# Mutating a minibinder against a plant glucan endo-1,3-beta-D-glucosidase

The target was a glucan endo-1,3-beta-D-glucosidase from Apioideae, a type of enzyme that cleaves beta-1,3-glucans. The site lay mostly on its loops, with some helix and strand, and mixed aromatic side chains with acidic ones.

Target sequence: MRSKLPLMLFLLSSLGFFLQITSSGGLKAAVQPIGVCYGTFGNSQPPAREAVSLVQSVGIGRMRLYGPDHNALPALGNTNIEVTLGVPNDELEWVASSQDNANEWIQGNVQNYKQVKFRYIVVGNGISPVLDFKTSQYAPFLLPALQNIQSAIFAAGLQKRIKVTSAFDQTELLHQSFPPSQGELRTEIREFIDPIISLLVKNNAPILVNLHPYFDYIYKMPNNPIELASSKSKQDVRLQYALFQIPNKPLVQDGPLGYSNVFDAMVDSVYSALEKAGGSSLDIVVSEIGWPQASWSADNHIANNQNAATHNNRLIYHSEVGEYQGLTAFPPIFGLLLGVGVTGAGRCAAEALCCREDVVLSRRCRSMVEKLHV

Starting binder, 63 residues: MKLSEEEEILVRQLFFKYAYRNGLFPGENDPEYQNMTEEERKEYHKKMDEAYEEFLEEYKKSR

Backbone model:
Amino acid sequence: MRSKLPLMLFLLSSLGFFLQITSSGGLKAAVQPIGVCYGTFGNSQPPAREAVSLVQSVGIGRMRLYGPDHNALPALGNTNIEVTLGVPNDELEWVASSQDNANEWIQGNVQNYKQVKFRYIVVGNGISPVLDFKTSQYAPFLLPALQNIQSAIFAAGLQKRIKVTSAFDQTELLHQSFPPSQGELRTEIREFIDPIISLLVKNNAPILVNLHPYFDYIYKMPNNPIELASSKSKQDVRLQYALFQIPNKPLVQDGPLGYSNVFDAMVDSVYSALEKAGGSSLDIVVSEIGWPQASWSADNHIANNQNAATHNNRLIYHSEVGEYQGLTAFPPIFGLLLGVGVTGAGRCAAEALCCREDVVLSRRCRSMVEKLHV
Amino acid sequence: MKLSEEEEILVRQLFFKYAYRNGLFPGENDPEYQNMTEEERKEYHKKMDEAYEEFLEEYKKSR
Repeated sequence: MRSKLPLMLFLLSSLGFFLQITSSGGLKAAVQPIGVCYGTFGNSQPPAREAVSLVQSVGIGRMRLYGPDHNALPALGNTNIEVTLGVPNDELEWVASSQDNANEWIQGNVQNYKQVKFRYIVVGNGISPVLDFKTSQYAPFLLPALQNIQSAIFAAGLQKRIKVTSAFDQTELLHQSFPPSQGELRTEIREFIDPIISLLVKNNAPILVNLHPYFDYIYKMPNNPIELASSKSKQDVRLQYALFQIPNKPLVQDGPLGYSNVFDAMVDSVYSALEKAGGSSLDIVVSEIGWPQASWSADNHIANNQNAATHNNRLIYHSEVGEYQGLTAFPPIFGLLLGVGVTGAGRCAAEALCCREDVVLSRRCRSMVEKLHV
Repeated sequence: MKLSEEEEILVRQLFFKYAYRNGLFPGENDPEYQNMTEEERKEYHKKMDEAYEEFLEEYKKSR
């Protein structure tokens, strides 16, 4: 028995249970729901061709680019990798200022790459009008940029294949996320976010959400019951909750739902907030997630290779187990690179977070079940 | 200008996201960090602490 086969089963999605339906009326193996983020973060990222080759070798079917990367885009041509392409925050004003600029952006970055499988155009990333002073300057341009990019996609005849959306940081969206059913959008961002939610609902587009279980672990208030249990034990229960290491019993009870990991709780808190804001029909795609291999503090030993590998492997397994449990229903969502090198966790720390681009079916169906019980 | 406990937590979360997205944290297995001397690592962490303090001051001015 080869020593790498068990690891491949954890890293590559299960080999035996995927079924993919094609437009030709046949069924094929299910599309891998797991993607990786590829950016220009740090100085140790492999060249684009090597990164694409590695992603293919581990069977990851999706990749997020945070902006036009004219080395990565050619390398992604004629692959089965579905691409999520960002409009960078610093290009939003230009795109918003005229429809001609948005048409030029789509021509140059999408239409010139006919052999790339684009799935999402993600206009902006982590924009907050109030809480994040590094992004608040871009907030006035987001809605107009979304509208202009959507019109450019329509004019190009691409609207059936390519969805236009934006990615938001969960911590900057939600006033409260505990318990998950109490998830609620921050009041101070409602004038900003409500028209965007309405646009996504109108266009039948998902909302993309960046999730950071590591930040939830590091910076959560001590009032949390999991925080209290962790403080009374030699075992760090809160870390186990963030790393998918809790045994088969819930630590957080929220009405009829029990949560044994922070990831499921975070996703459901976003669903709860969207339901209260006219976005009950929106699907959530987790567009960025991961665990850092290092932090800036020499005393912070929680950001390390072992925890990053544990998080990423267990998230991938969590996605695959959900898919197996609902084989006829719902592929699970999320992926984080473990396959961007053996030290992909190091690059994940530098790039922070790999994305999962298709949260849609698993979390939507859990949200639908929760609604039926209300 | 004294920040609340909740606001201090928010600022640390914002700084971490900023640092990640700008590649400020080499991993332990990153050749750049592993090839650092003990003195170079101390200087690296000192620079990161200074970067956080600058970020915190910018946040305070934005409020």

Binder helix 1 ran past target Phe215, Tyr219 and Trp296, with its Lys17 and Arg21 reaching acidic groups. Helix 3 touched target Trp296, Phe133 and Lys134. Each candidate was made from the template, the best design up to that point, and compared with it. None of these proteins was made or assayed, so all structures and effects on binding are computed.

## The binder's loop and outer contacts

The first candidate carried N29D, in the loop after helix 1, where Asn29 hydrogen-bonded to target Asn305. The mutation was predicted to be neutral and was not kept. Asp29 only grazed target Gln293, Ala294 and Asn305, which suggested that the original hydrogen bond contributed little.

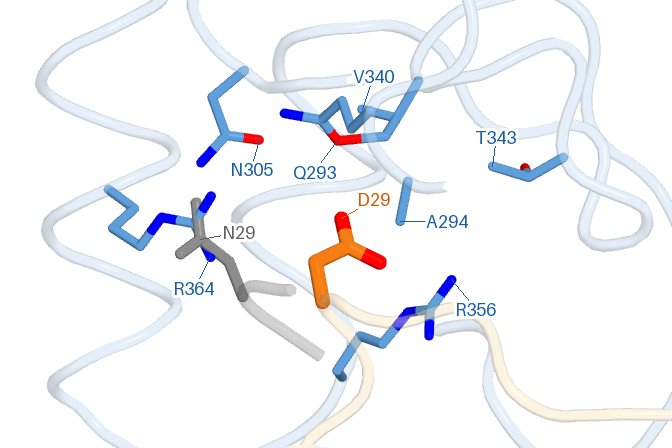
N29D near target Gln293, Ala294 and Asn305, with the old side chain in gray, the new one in orange and target residues in blue. The close-ups each come from a single predicted structure, whose polar contacts are dashed; the text follows the consensus of the predictions, so the two can differ.

Next came F15Y, D30L, E58K and R63M. Phe15 had rested on target Trp296, and Glu58 had lain against Phe133 while forming a salt bridge with Lys134. Asp30 had brushed target Asn43 and Ser44, and Arg63 had brushed Val130. No appreciable change in binding was predicted, so the template stayed. In a shifted pose, Tyr15 still met Trp296, Leu30 grazed Ala345 and Met63 had no steady partner. Lys58 kept Phe133 but lost the salt bridge. A new bridge from binder Glu6 to target Arg186 may have offset such losses.

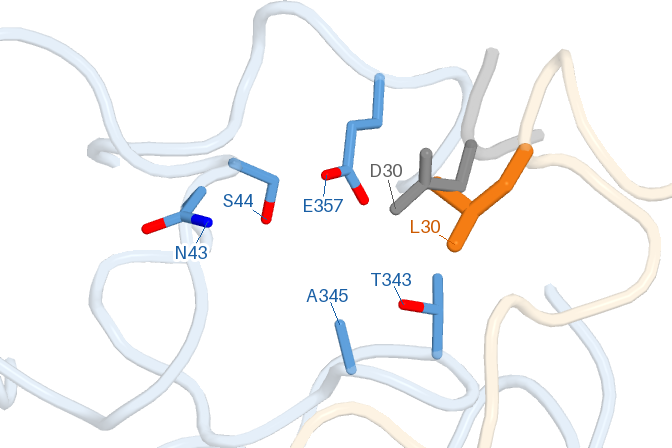
D30L with target Asn43, Ser44 and Ala345.

## Helix 1 and the surface around target Trp296

Q13Y replaced a helix 1 glutamine that lay against target Phe215 and Tyr219. This single mutation was predicted to strengthen binding and became part of the template. Tyr13 retained both neighbors, extended to target Thr171, Glu172 and Met221, and hydrogen-bonded to Glu172. As the pose adjusted, binder Phe16 reached target Tyr214 and Pro292, and Lys17 gained a salt bridge to Asp132. The larger ring probably filled space that glutamine had left open.

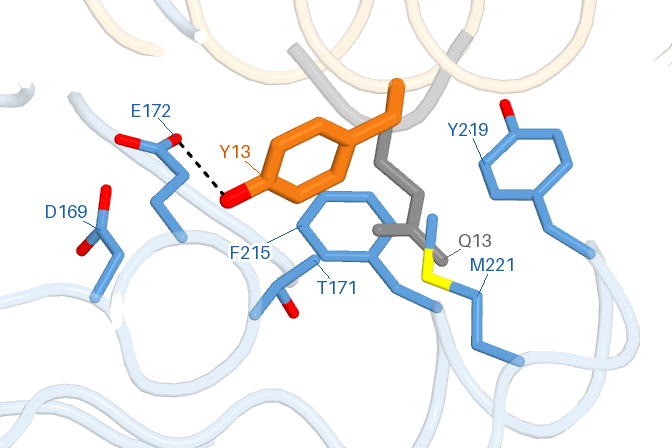
Q13Y among target Thr171, Glu172, Phe215, Tyr219 and Met221.

The following candidate combined R21Q, F25K, E32L and Y44R. In this template, Arg21 only skimmed target Phe41 and Asn125, while Phe25 sat on Ser295 and Trp296. Glu32 had no stable contact, and Tyr44 lightly touched Ser295 and Trp296. The set was predicted to be deleterious and was dropped. The binder adopted a different pose, with Gln21 hydrogen-bonded to target Leu131, Thr171 and Arg186, and Leu32 against Asp299, His301 and Ile302. Lys25 and Arg44 made only glancing contacts. Exchanging two aromatics near Trp296 for charged residues may have undermined the original arrangement.

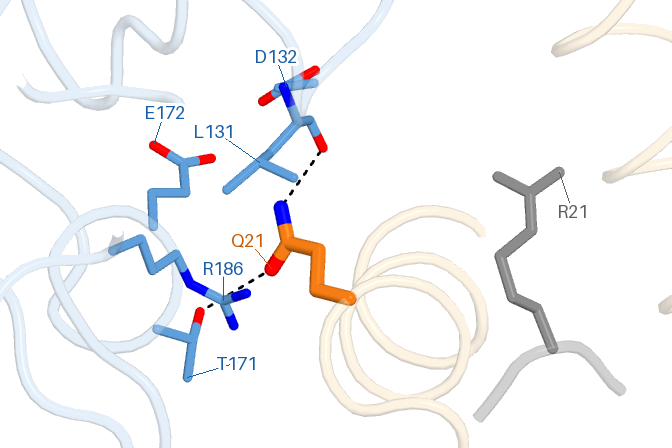
R21Q near target Leu131, Thr171 and Arg186, with the old binder laid onto the new pose.

Y20Q, F25I, H45Y and Y52F addressed the same region. Tyr20 had contacted target Pro292, Phe25 had covered Ser295 and Trp296, and Tyr52 had leaned on Trp296. His45 had lain along Trp296, Ser297 and Ala298, hydrogen-bonding to the backbone of the first and last. Together the mutations were predicted to be beneficial, and all four were carried forward.

The pose shifted, leaving Gln20 barely in reach of Pro292, while Ile25 added Ala294 to its contacts. Tyr45 kept its packing without the hydrogen bonds, Phe52 stayed on Trp296, and binder Asn29 regained its bond to target Asn305. A better nonpolar fit around the tryptophan was a plausible cause, though no mutation could be credited alone.

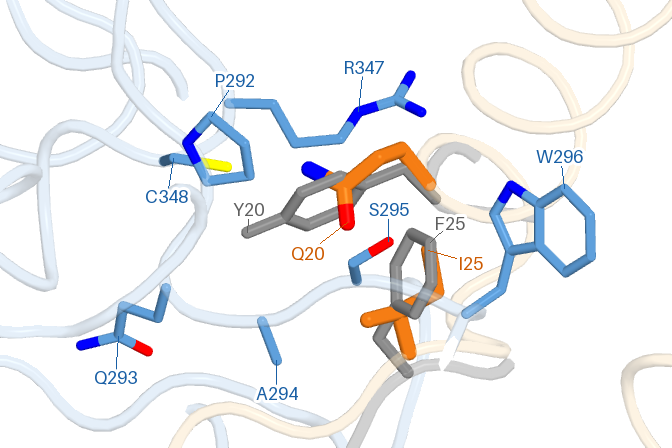
Y20Q and F25I beside the target segment from Pro292 to Trp296.

## Along the target loop from Leu131 to Lys134

Another candidate introduced L14M, L24I, E32Y and F55I. Leu14 had touched target Asp132, and Phe55 had rested on Phe133 and Lys134. Neither Leu24 nor Glu32 had a steady partner. These changes were predicted to weaken binding greatly and were discarded. The complex could not be modelled with confidence, so there were no new contacts to interpret. Losing the ring at position 55 was one possible cause, since a short, branched isoleucine cannot offer the same flat face.

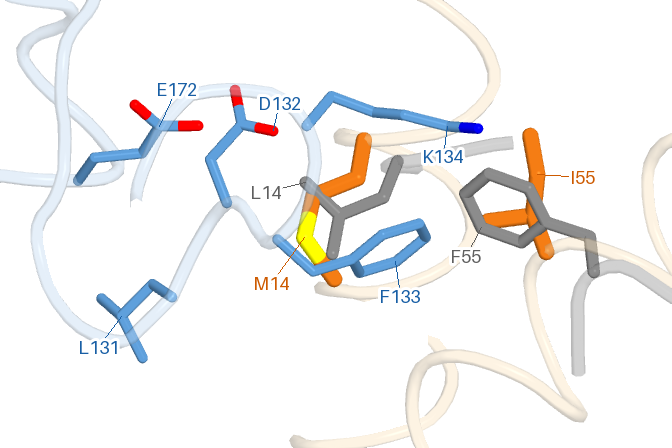
L14M and F55I with target Leu131, Asp132, Phe133 and Lys134.

L10Q altered a helix 1 leucine that scarcely reached target Leu131. Its predicted effect was neutral, and leucine was retained. In a shifted pose, Gln10 hydrogen-bonded to the Leu131 backbone. Such a bond may do little more than replace the bonds both groups would otherwise make with water.

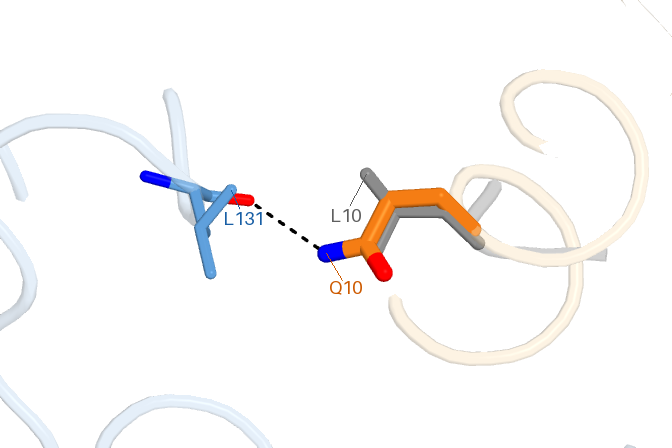
L10Q next to target Leu131.

F16Q, Y18H and N29G were then tried together. Phe16 had packed against target Tyr214, Phe215, Pro292, Ser295 and Trp296. Tyr18 had lain on Lys134, and Asn29 had bonded to Asn305. The candidate was predicted to strengthen binding and became the template.

Gln16 stayed against Tyr214, Phe215 and Trp296. His18 kept Lys134 and added packing and a hydrogen bond with Asp132, while the Gly29 backbone bonded to Gln293. The pose moved, bringing binder Arg12 onto target Trp296 and Tyr33 onto Ala294. Smaller side chains and glycine's freer backbone may have let the binder settle more closely, but their separate effects were unresolved.

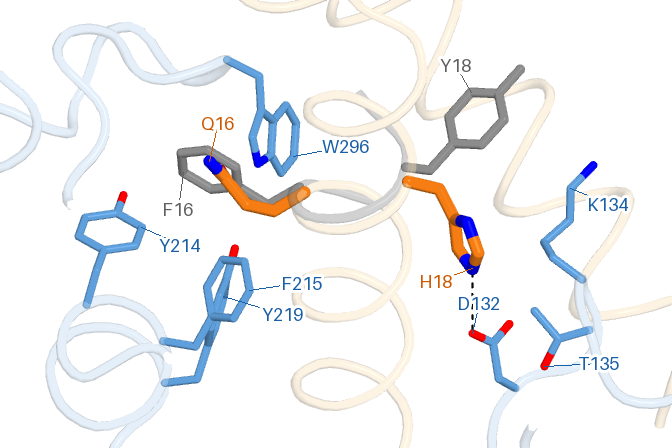
F16Q and Y18H with target Asp132, Lys134, Tyr214, Phe215 and Trp296.

## Helix 3 and the flanks of helix 1

The next set was R12K, D30H and Y59F. Arg12 had touched target Trp296 and hydrogen-bonded through its backbone to Tyr219. Asp30 had grazed Ser44 and Gln293, and Tyr59 had rested on Phe133. Binding was predicted to be essentially unchanged, and the template stood. Lys12 kept the backbone bond and packed on Tyr219 instead of Trp296. His30 gained hydrogen bonds to Ser44, while binder Tyr33 lost Ala294. Phe59 remained on Phe133, suggesting that the hydroxyl was dispensable.

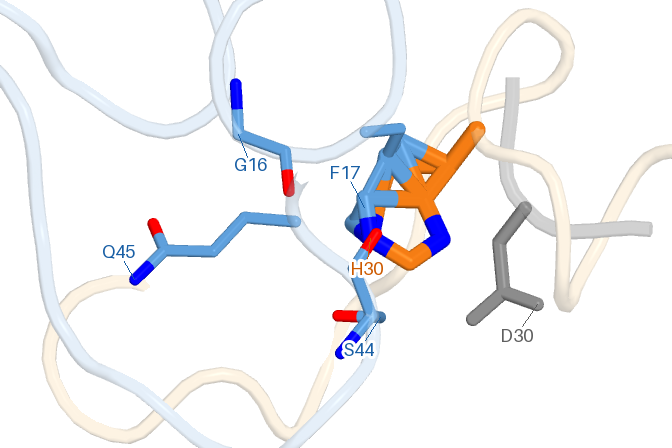
D30H near target Ser44 and Gln45.

With N22S, F52V and E58T, the residues replaced were an asparagine brushing target Thr40, a phenylalanine on Trp296, and the glutamate touching Phe133 and paired with Lys134. The combination was predicted to be deleterious and was set aside. The pose shifted, and Ser22 skimmed Phe41 and Gly42. Val52 still touched Trp296, and Thr58 kept Phe133 without the salt bridge. That bridge had also vanished in the neutral E58K candidate, so the smaller side chain at 52, or the poor helix-forming tendency of valine and threonine, seemed a likelier cause.

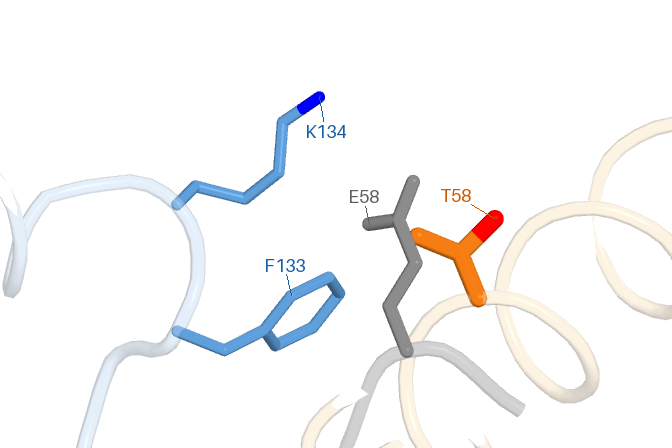
E58T beside target Phe133 and Lys134.

I9V, Y13M and P26S followed. Ile9 had contacted target Tyr219, Tyr13 had occupied its pocket between Thr171 and Met221, and Pro26 had lightly met Gln293 and Ala294. The prediction was neutral, so none was adopted. In a shifted pose, Val9 kept Tyr219 and Ser26 remained marginal. Met13 lost Glu172 but still packed against Thr171, Phe215, Tyr219 and Met221. Filling this pocket thus appeared to matter more than the tyrosine's hydrogen bond.

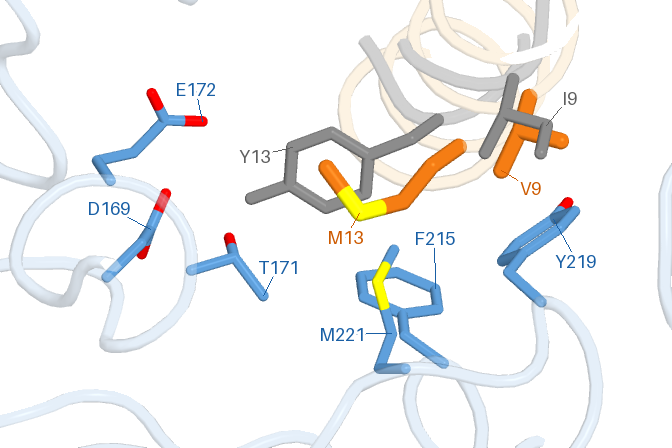
Y13M and I9V with target Thr171, Glu172, Phe215, Tyr219 and Met221.

Another candidate joined F15Q, Q20M, E28M and F55R. Phe15 had packed on target Trp296, and Gln20 had hovered near Thr40, Phe41, Phe215 and Pro292. The Glu28 backbone had bonded to Gln293, and Phe55 had covered Phe133 and Lys134. Predicted binding weakened sharply, and the candidate was rejected. Met20 reached Phe215, and Met28 lay on Gln293 and Asn305 without the backbone bond. Gln15 all but left Trp296, while Arg55 lost Phe133 and placed a positive charge beside Lys134. Lost aromatic packing and charge repulsion probably both contributed.

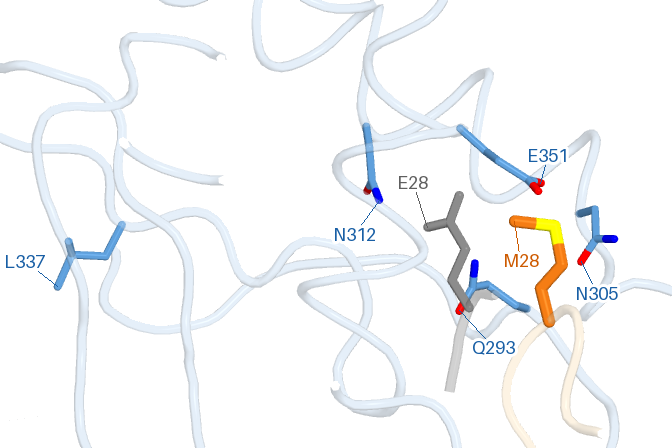
E28M near target Gln293 and Asn305.

R12A, E28P, F55Q and Y59N changed the arginine touching target Tyr219 and Trp296, the glutamate bonded to Gln293, and two aromatics lying on Phe133. This set was predicted to be strongly deleterious and was not retained. The pose shifted, and Ala12 kept only packing on Tyr219. Pro28, which has no backbone NH, lost the bond to Gln293. Gln55 still touched Phe133, but Asn59 hardly did, and binder Glu58 came away from it. Stripping the aromatic cover from Phe133 was a likely part of the cost.

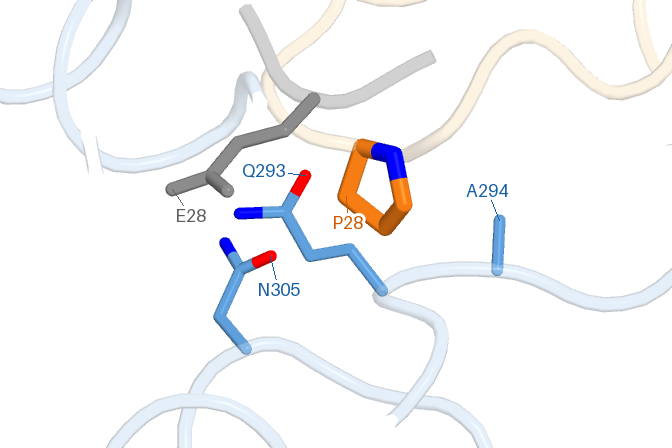
E28P near target Gln293, Ala294 and Asn305, with the old binder laid onto the new pose.

R12K and Y59F reappeared with N22D. Arg12 had contacted target Tyr219 and Trp296, Tyr59 had met Phe133, and Asn22 had just reached Thr40. The trio was predicted to be neutral, leaving the template in place. Lys12 again kept its backbone bond to Tyr219, although binder Ile9 lost that residue. Phe59 held Phe133, and Asp22 had no lasting contact. Conservative replacements at 12 and 59 seemed to preserve what mattered.

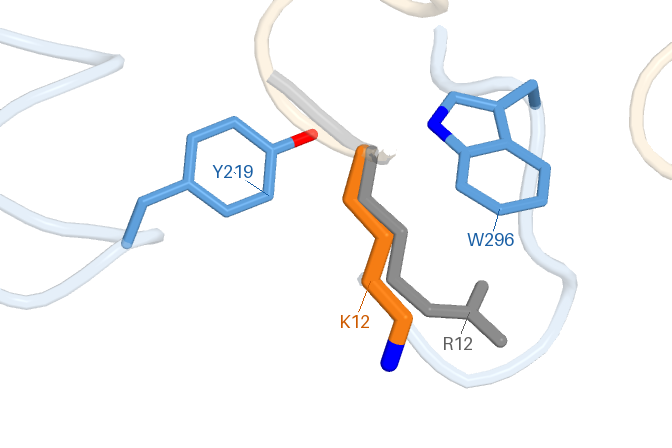
R12K with target Tyr219 and Trp296.

## The central pocket and the loop opposite target Ala294

Y13Q and Q20Y, both returns to starting residues, were combined with I25P. Tyr13 had filled its pocket and bonded to target Glu172, Gln20 had made only light contacts, and Ile25 had rested on Ala294 and Trp296. The mutations were predicted to weaken binding and were not kept.

In a shifted pose, Tyr20 packed on Pro292 and Trp296 and bonded to the Ala294 backbone, while Pro25 lay along Ala294 to Trp296. Gln13, however, retreated to Phe215 and Tyr219, and binder Arg12 lost its hold on target Tyr219 and Trp296. Given the earlier result for Q13Y alone, the underfilled pocket was the most likely liability.

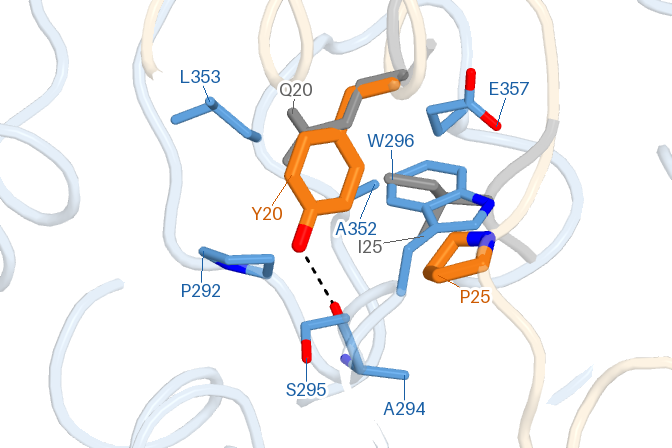
Q20Y and I25P with target Pro292, Ala294, Ser295 and Trp296.

## The whole interface

The best design carried Q13Y, F16Q, Y18H, Y20Q, F25I, N29G, H45Y and Y52F. It was predicted to bind far more strongly than the starting binder, with a confidently modelled interface.

Final binder: MKLSEEEEILVRYLFQKHAQRNGLIPGEGDPEYQNMTEEERKEYYKKMDEAFEEFLEEYKKSR

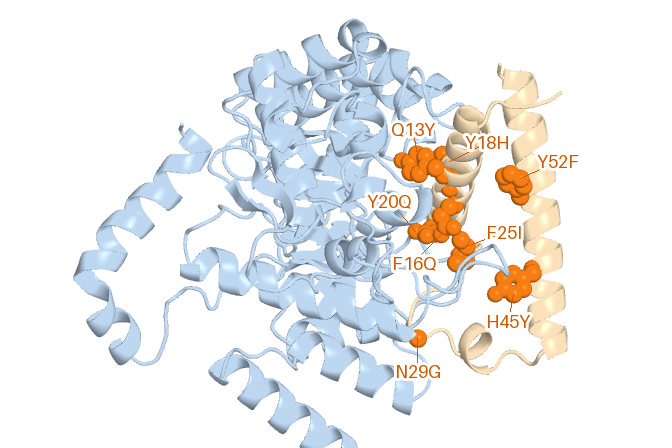
The final complex, with the target in pale blue, the binder in pale orange and side chains that differ from the start as orange spheres.

The clearest preference in the predictions was for a large side chain at binder position 13, filling the pocket formed by target Thr171, Phe215, Tyr219 and Met221. Tyrosine was favored over glutamine, and methionine appeared tolerated.

Evidence elsewhere came mostly from grouped mutations. The predictions favored surrounding target Trp296 with nonpolar and aromatic residues, namely binder Phe15, Ile25, Tyr45, Met48 and Phe52, with glutamine accommodated at 16. They also favored aromatic rings at 55 and 59 over target Phe133. Every candidate that replaced Phe55 was predicted to be strongly deleterious, though that change was never made alone.

In the best model, binder Lys17 paired with target Asp132, Asp169 and Glu172, and Arg21 with Asp169 and Glu288, although neither was tested in isolation. Binder His18 bonded to target Asp132, and the backbone from Gly27 to Gly29 engaged Gln293. Extra hydrogen bonds from positions 10 and 30 brought no predicted gain. Overall, the predictions argued against underfilling the pocket at 13, against proline or methionine at 28 in the combinations tried, and against trading the nonpolar cover on Trp296 or Phe133 for small, polar or charged side chains.